A phenylalanine in a surface loop, enclosed by binder side chains, is the most distinctive residue of this site on a bacterial SAM-dependent methyltransferase. The binder is a nanobody, numbered sequentially along its chain. All structures and changes in binding described here are predictions, not measurements.

Target: MERRGHLLIQTLHPHVACGDAPYVDGWREGSWAGFDTAFSDPAPWYFRTLESWVKLLGDSGFRLDALLEPLHPVTGKPASLLLAAQLT

Starting nanobody: QVQLVETGGGLVQAGGSLRLSCAASGNFFVIYAFGWYRQAPGKQRELVAAINIFGSTGYADSVQGRFTISRDNAKNAVYLQMNSLTPEDTAVYFCNAIEVYFRDTAELYHYWGQGTQVTVSS

Predicted starting complex, target first:
Amino acid sequence: MERRGHLLIQTLHPHVACGDAPYVDGWREGSWAGFDTAFSDPAPWYFRTLESWVKLLGDSGFRLDALLEPLHPVTGKPASLLLAAQLT
Amino acid sequence: QVQLVETGGGLVQAGGSLRLSCAASGNFFVIYAFGWYRQAPGKQRELVAAINIFGSTGYADSVQGRFTISRDNAKNAVYLQMNSLTPEDTAVYFCNAIEVYFRDTAELYHYWGQGTQVTVSS
């Protein structure tokens, strides 16, 4: 969290990150999909719905200034989520 | 499509260190997982380190404890810190990006740089 009271978050879009799983907050198993590997299990990560991201910012004292959903240039589907916020 | 350019290779004495950098051009850096592969002459390419979209890292047994992969989403860069190098680390090192969540075909969803040579002298 920046001391200047402005926050910019960029992350994988919840629509894409969710895949076929139920669209609810929660811990998800990590993955090495696509790599040629026998690596140990990756750390779990916490999935948040879009609604939950917005609620998290509000509960943390931020006002949301912008929500952008840049589209993947090949698929035309949401690729990333960009949230710009200010402390109130 | 992402384009990847590796730098930081070179000649180093055994026991030395190098830091490889992989600059990723284009938008959407945050949607890729990255890996460092290496290929020595006459050998198959092998994955030595990976970092997934969420920042979890993994390493081949041969480099565990000596190599560290990291990513800097602000600079659109991936790094490989290589310490305690031995001549067996000599190889061309390739940066790899994987677009796992957006490709559902069997076609290419890996992107590769041109590679950077690392040579470790005894």
């Amino acid at each position: 969290m920046e001391r200047r009271g402005h926050l910019l978050i960029q992350t994988l879009h919840p629509h894409v990150a969710c895949g076929d799983a139920p669209y609810v907050d929660g811990w998800r198993e990590g993955s090495w999909a696509g790599f040629d590997t026998a690596f140990s299990d990756p750390a779990p990560w916490y999935f948040r719905t879009l609604e939950s991201w917005v609620k998290l910012l509000g509960d943390s004292g931020f006002r949301l200034d912008a929500l952008l959903e840049p589209l993947h240039p090949v698929t035309g589907k949401p690729a990333s989520l960009l949230l710009a916020a200010q402390l109130t | 499509q992402v384009q990847l350019v590796e730098t930081g290779g070179g000649l180093v004495q055994a026991g030395g260190s190098l830091r490889l950098s992989c600059a990723a051009s284009g938008n959407f850096f945050v949607i890729y997982a990255f890996g460092w592969y290496r290929q020595a002459p006459g050998k198959q390419r092998e994955l030595v380190a990976a970092i997934n979209i969420f920042g979890s890292t993994g390493y081949a047994d041969s480099v565990q404890g000596r190599f560290t992969i990291s990513r800097d989403n602000a600079k659109n860069a991936v790094y490989l810190q290589m310490n305690s190098l031995t001549p067996e680390d000599t190889a061309v090192y390739f940066c790899n990006a994987i677009e796992v969540y957006f490709r559902d075909t069997a076609e290419l969803y890996h992107y590769w740089g041109q590679g950077t040579q690392v040579t470790v002298s005894s």

That phenylalanine, target Phe35, meets binder Ala33, Leu47, Ala50 and Ile98. The nanobody's CDR1 loop reaches target Leu12, Pro70 and Ala79, CDR2 covers Trp32 and Trp45, and CDR3 extends to Val16 and His72. Every mutant is made from the best design so far, and all substitutions are in the binder.

## Mutant 1

Phe28Leu, Ile53Val, Phe54His and Ala106Leu together outperform the starting design in silico. In CDR1, Leu28 keeps target Ala79 but gives up Pro70 and Pro73. In CDR2, Val53 only grazes target Leu12, while His54 stays against target Trp45. Binder position 106 has no stable contact before or after. These contacts do not explain the gain, but all four substitutions are carried forward.

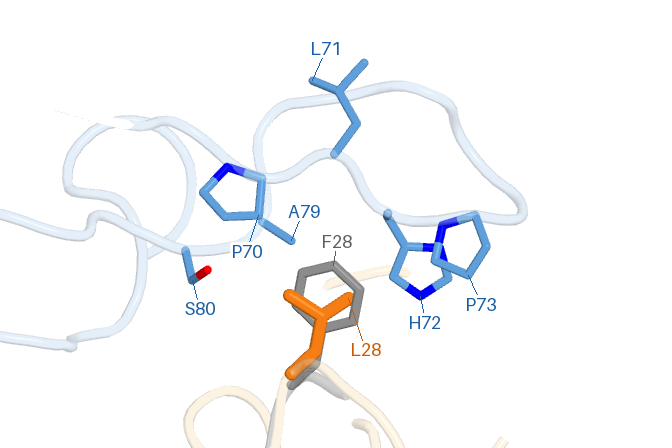
Phe28Leu (old side chain gray, new orange) with target Pro70, Pro73 and Ala79 (blue). Here and below, any dashes link polar atoms that lie close in one sampled model; the text follows the consensus of the predictions, so the two can differ.

## Mutant 2

Tyr101Asn with Leu108Trp, both in CDR3, is predicted to be tolerated. The short, polar Asn101 loses target Leu12 and Val16, whereas Trp108 extends from target Gly34 onto Ala33. The loss and gain may cancel, and neither substitution is kept.

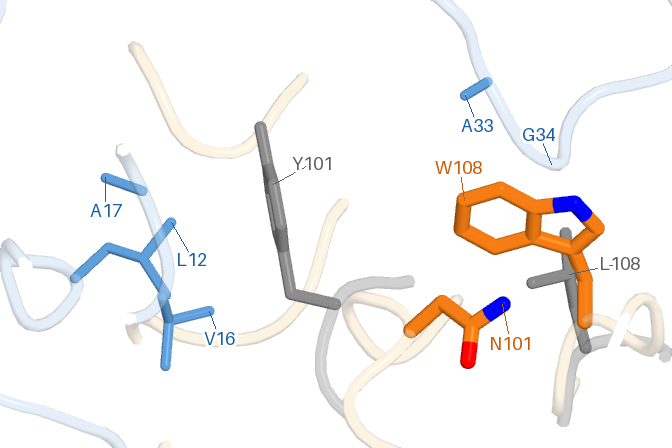
Leu108Trp and Tyr101Asn with target Leu12, Val16, Ala33 and Gly34.

## Mutant 3

With Gly35Trp and His54Tyr, predicted affinity decreases sharply. Binder Tyr54 retains target Trp45. The new CDR1 tryptophan reaches target Trp32, but binder Ala33 and Leu47 lose target Phe35, suggesting that its bulk intrudes on the space this ring needs.

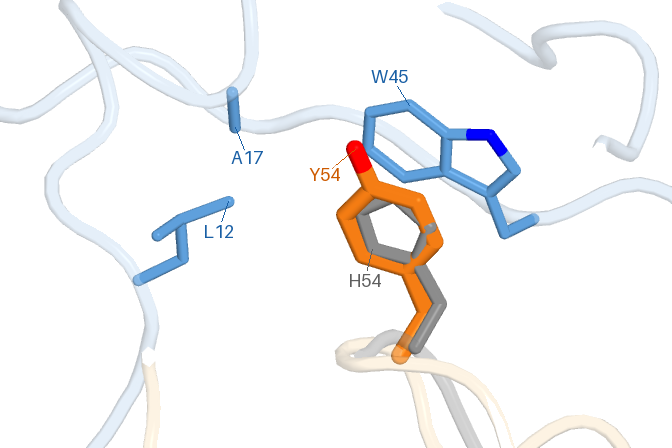
His54Tyr with target Leu12, Ala17 and Trp45.

## Mutant 4

Glu99Asp leaves predicted affinity about level and is not kept. The shorter CDR3 acid no longer rests against target His72 but still hydrogen-bonds to it, which may be all this position requires.

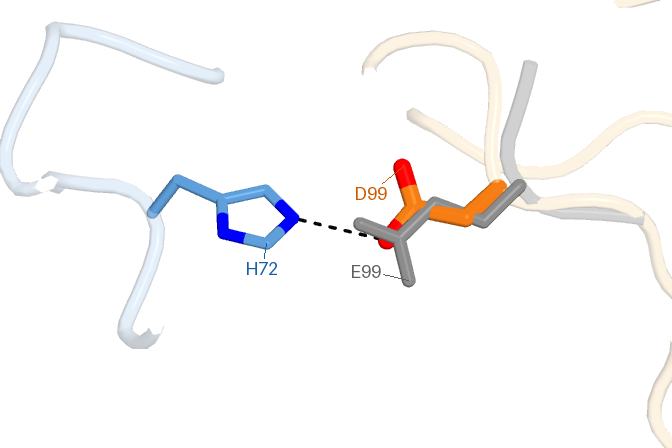
Glu99Asp with target His72.

## Mutant 5

Asn52Asp with Phe102Ile ranks about the same as the best design so far, which stands. In CDR2, Asp52 keeps target Trp32 but loses a hydrogen bond to the Ser31 backbone. In CDR3, Ile102 gives up target Leu12, Val16, His72 and Ala79, so the original ring may contribute less than its contacts suggest.

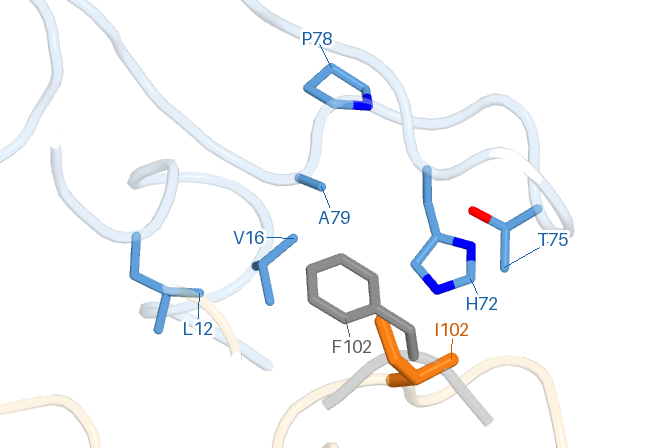
Phe102Ile with target Leu12, Val16, His72 and Ala79.

## Mutant 6

Ile51Met is predicted to be advantageous and is carried forward. Either CDR2 side chain only skims target Trp32 and Phe35. Elsewhere, target Asp36 gains a salt bridge with framework Arg45 and a hydrogen bond from framework Tyr37 to its backbone, and binder Val53 settles against target Leu12. The flexible methionine probably acts indirectly, adjusting how the nanobody sits.

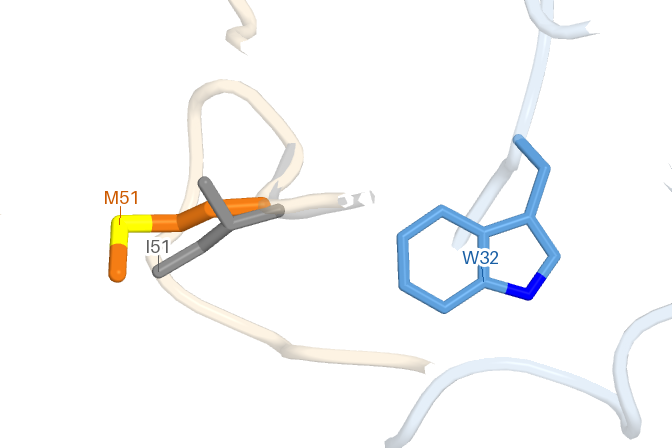
Ile51Met with target Trp32.

## Mutant 7

Predicted affinity increases with Asn96Asp and Leu108Glu, and both are retained. Neither CDR3 acid has a stable target contact, although Asn96 brushed target Phe35 and Leu108 lay against target Ala33 and Gly34. The benefit may arise elsewhere: binder Leu28, Val100 and Tyr101 gain target Pro70, Ala33 and Ala17, respectively.

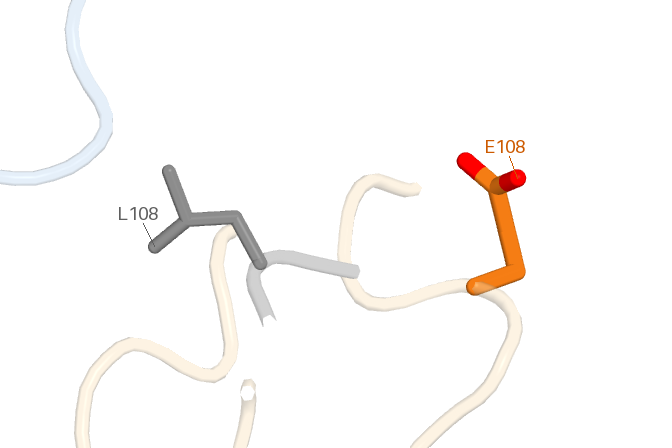
Leu108Glu, with the old binder overlaid on the new pose and no target residue near enough to draw.

## Mutant 8

The combination of Leu28Asn, His54Val, Gly58Leu and Tyr101Leu ranks far worse. Binder Asn28 hydrogen-bonds to target Ser80 and the Leu71 backbone, and binder Leu58 presses on target Trp32 and Phe39. However, binder Leu101 leaves the nonpolar patch of target Leu12, Val16 and Ala17, and binder Ser56 loses its hydrogen bond to target Ala43. The losses may outweigh the gains, though no single substitution can be blamed.

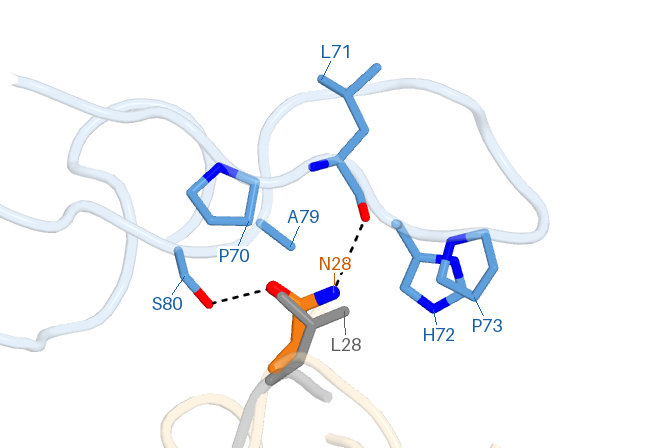
Leu28Asn with target Pro70, Leu71, Ala79 and Ser80.

## Mutant 9

Tyr59His is neutral in silico and is not adopted. Both rings make only glancing contact with target Phe39, consistent with a peripheral CDR2 position.

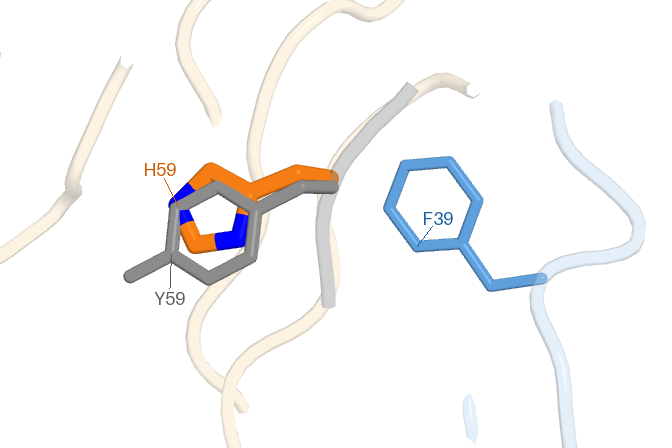
Tyr59His with target Phe39.

## Mutant 10

Ile31Ala with Phe34Val, both in CDR1, underperforms in silico. Ala31 scarcely reaches target Leu12 and Ala79, which isoleucine covered, while binder position 34 stays marginal to the interface. Lost hydrophobic contact is a plausible cause, although the smaller Val34 could also loosen the nanobody's own core.

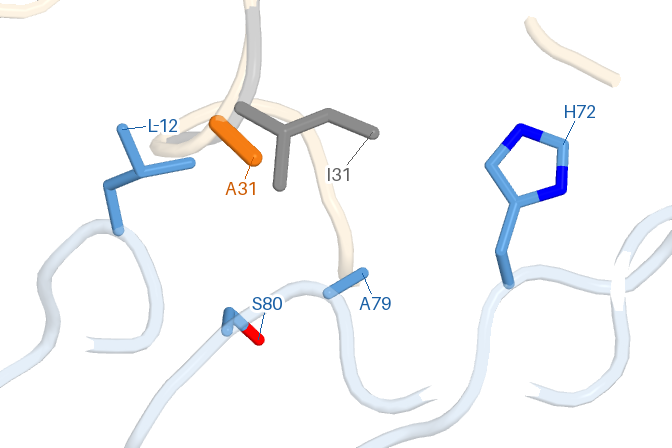
Ile31Ala with target Leu12 and Ala79.

## Mutant 11

Ala33Ser, Phe34Leu, Ala50Ile and Ser56Arg are jointly predicted to be damaging. Binder Ser33 and Ile50 keep their target partners, and Arg56 adds a hydrogen bond to the backbone of target Pro44. Framework Tyr37, however, loses its bond to target Asp36. Extra polarity and bulk around target Phe35 may disturb the fit of that loop.

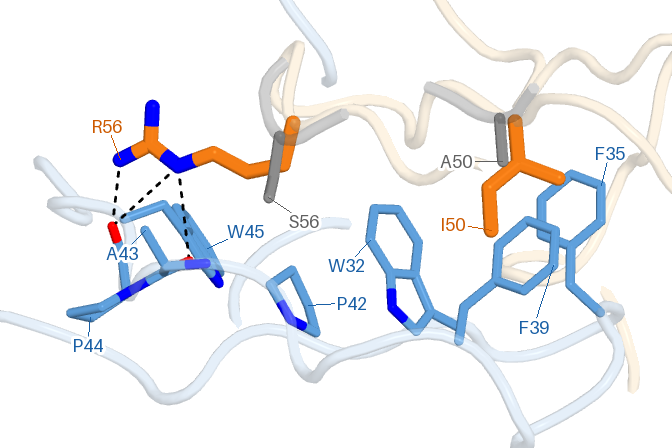
Ser56Arg and Ala50Ile with target Trp32, Phe35, Phe39, Ala43 and Pro44.

## Mutant 12

Phe34Ile, Met51Tyr, His54Met and Ile98Tyr produce a large decrease in predicted affinity. Binder Met54 still meets target Trp45, but Tyr98 in CDR3 trades target Phe35 for Ala33. Binder Val100 and Phe102 also lose contacts. Weaker enclosure of target Phe35 may contribute, as may internal changes at binder positions 34 and 51.

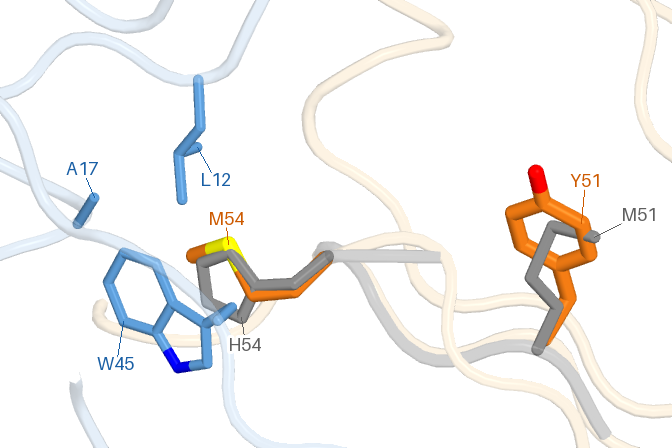
His54Met and Met51Tyr with target Leu12, Ala17 and Trp45.

## Mutant 13

Leu28Gly ranks worse than the best design so far. Without a side chain, this CDR1 position loses target Pro70 and Ala79. The leucine probably helps by covering that nonpolar surface, and glycine may also make the loop more mobile.

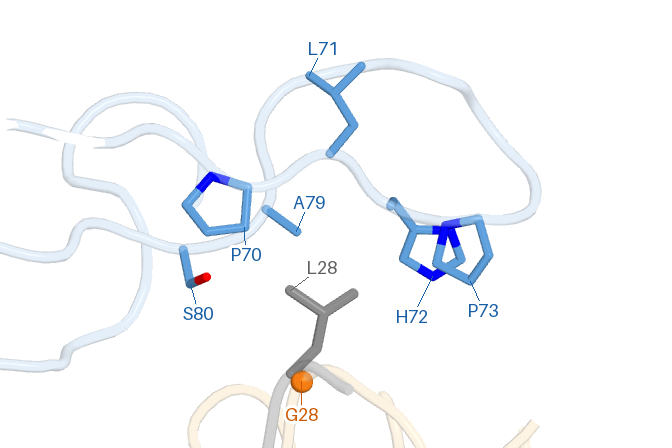
Leu28Gly with target Pro70 and Ala79.

## Mutant 14

Predicted affinity decreases with Ile31Pro and Glu99Asp. Both positions keep their target partners, but CDR1 rearranges: Leu28 loses target Pro70 and Ala79, and binder Phe29 moves onto Pro70. Since Glu99Asp alone was tolerated earlier, proline's constrained backbone is the likelier cause.

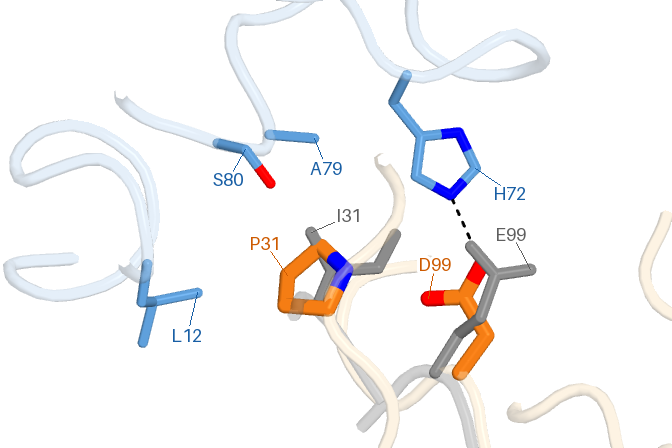
Ile31Pro and Glu99Asp with target Leu12, His72 and Ala79.

## Mutant 15

Phe34Ile with Tyr101Phe underperforms in silico. Binder Phe101 retains target Leu12, Val16 and Ala17 without the hydroxyl, and binder Ile34 remains marginal. Binder Leu28 and Ser56 slip off target Pro70 and Ala43, respectively, hinting at an indirect effect. Every mutant altering binder Phe34 has ranked lower, but none isolates it.

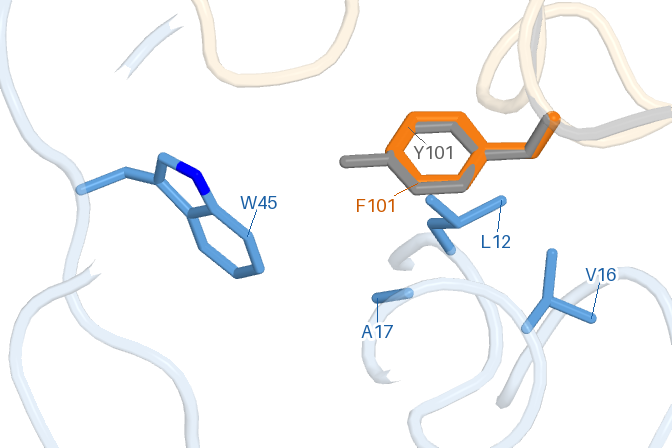
Tyr101Phe with target Leu12, Val16 and Ala17.

## Mutant 16

His54Phe, which restores the starting CDR2 residue, is predicted to be damaging. Phenylalanine keeps target Trp45 and adds Leu12 and Ala17, while binder Tyr101 loses that same Ala17. The smaller, more polar histidine may fit beside Trp45 without competing with its neighbors.

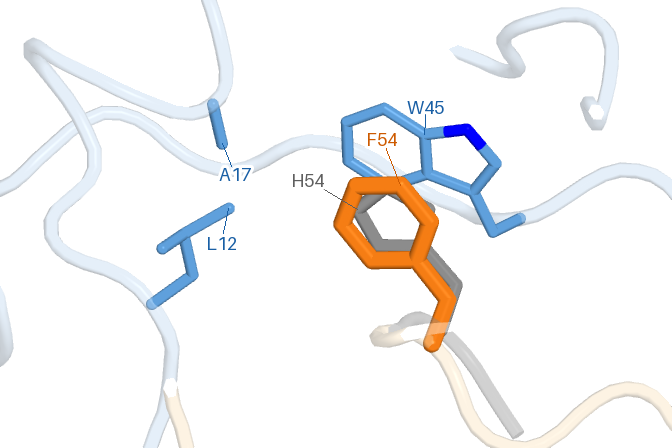
His54Phe with target Leu12, Ala17 and Trp45.

## Mutant 17

Thr57Ala with Tyr59Gly ranks worse. Before and after, these CDR2 positions only graze target Trp32 and Phe39, so their direct contacts offer no explanation. Trimming both side chains may weaken the support for CDR2.

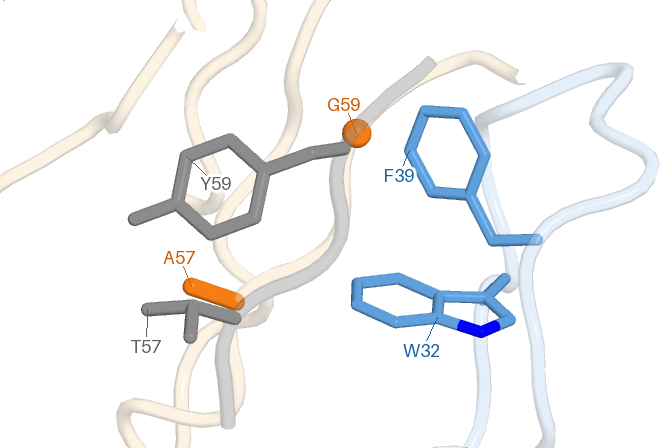
Thr57Ala and Tyr59Gly with target Trp32 and Phe39.

## Mutant 18

Together, Leu28Tyr, Val30Ile, Ala50Trp and Tyr101Asn underperform by a wide margin in silico. Binder Tyr28 trades target Ala79 for Leu71 and Pro73, binder Ile30 keeps its partners, and binder Asn101 disengages. Trp50 in CDR2 loses target Phe39, while framework contacts to target Asp36 and Thr37 are lost. Since Tyr101Asn appeared in a tolerated pair, crowding by Trp50 is a plausible but unproven cause.

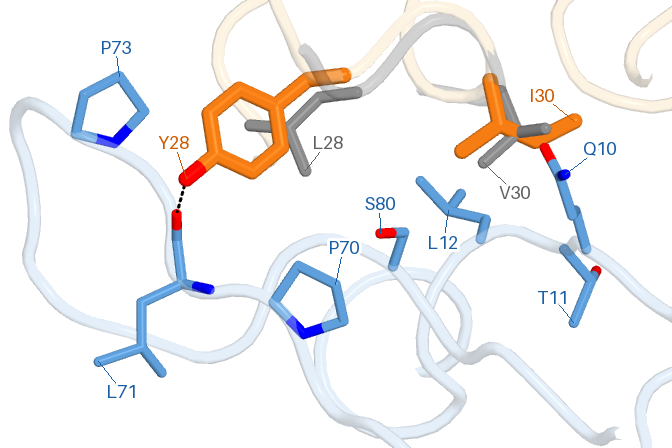
Leu28Tyr and Val30Ile with target Gln10, Thr11, Pro70, Leu71 and Pro73.

## Final design and site preferences

Mutant 7 is the best design overall, and its predicted binding ranks far better than that of the start. It carries Phe28Leu, Ile51Met, Ile53Val, Phe54His, Asn96Asp, Ala106Leu and Leu108Glu.

Final nanobody: QVQLVETGGGLVQAGGSLRLSCAASGNLFVIYAFGWYRQAPGKQRELVAAMNVHGSTGYADSVQGRFTISRDNAKNAVYLQMNSLTPEDTAVYFCDAIEVYFRDTLEEYHYWGQGTQVTVSS

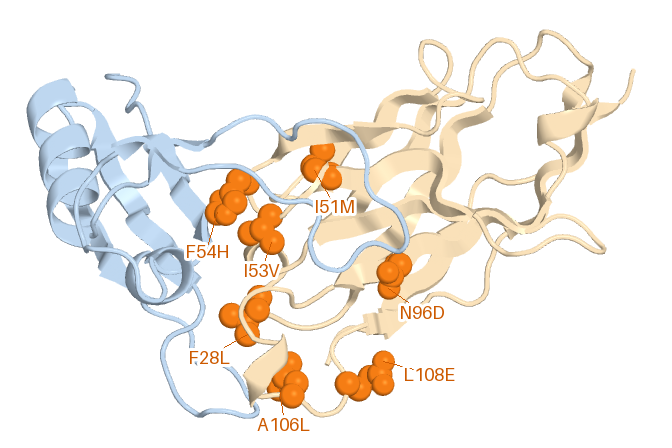
The final complex, with the target pale blue, the binder pale orange and side chains that differ from the start as orange spheres.

The predictions favor a nonpolar pocket for target Phe35, lined by the binder's small Ala33 and Ala50 and aliphatic Leu47 and Ile98. Beside it, they favor framework Tyr37 and Arg45 engaging target Asp36. Single substitutions support leucine over glycine at binder position 28, methionine over isoleucine at 51, and histidine over phenylalanine at 54, while either acid at 99 serves target His72. Evidence from combinations, which is less certain, favors keeping binder Ile31 and Phe34.

The predictions disfavor mutants that put large aromatics at binder positions 35, 50 or 98, strip CDR1 of its hydrophobic side chains, or place proline at 31. Additional contacts alone do not raise predicted affinity reliably, and the favored designs preserve the fit around the target loop from Trp32 to Phe39.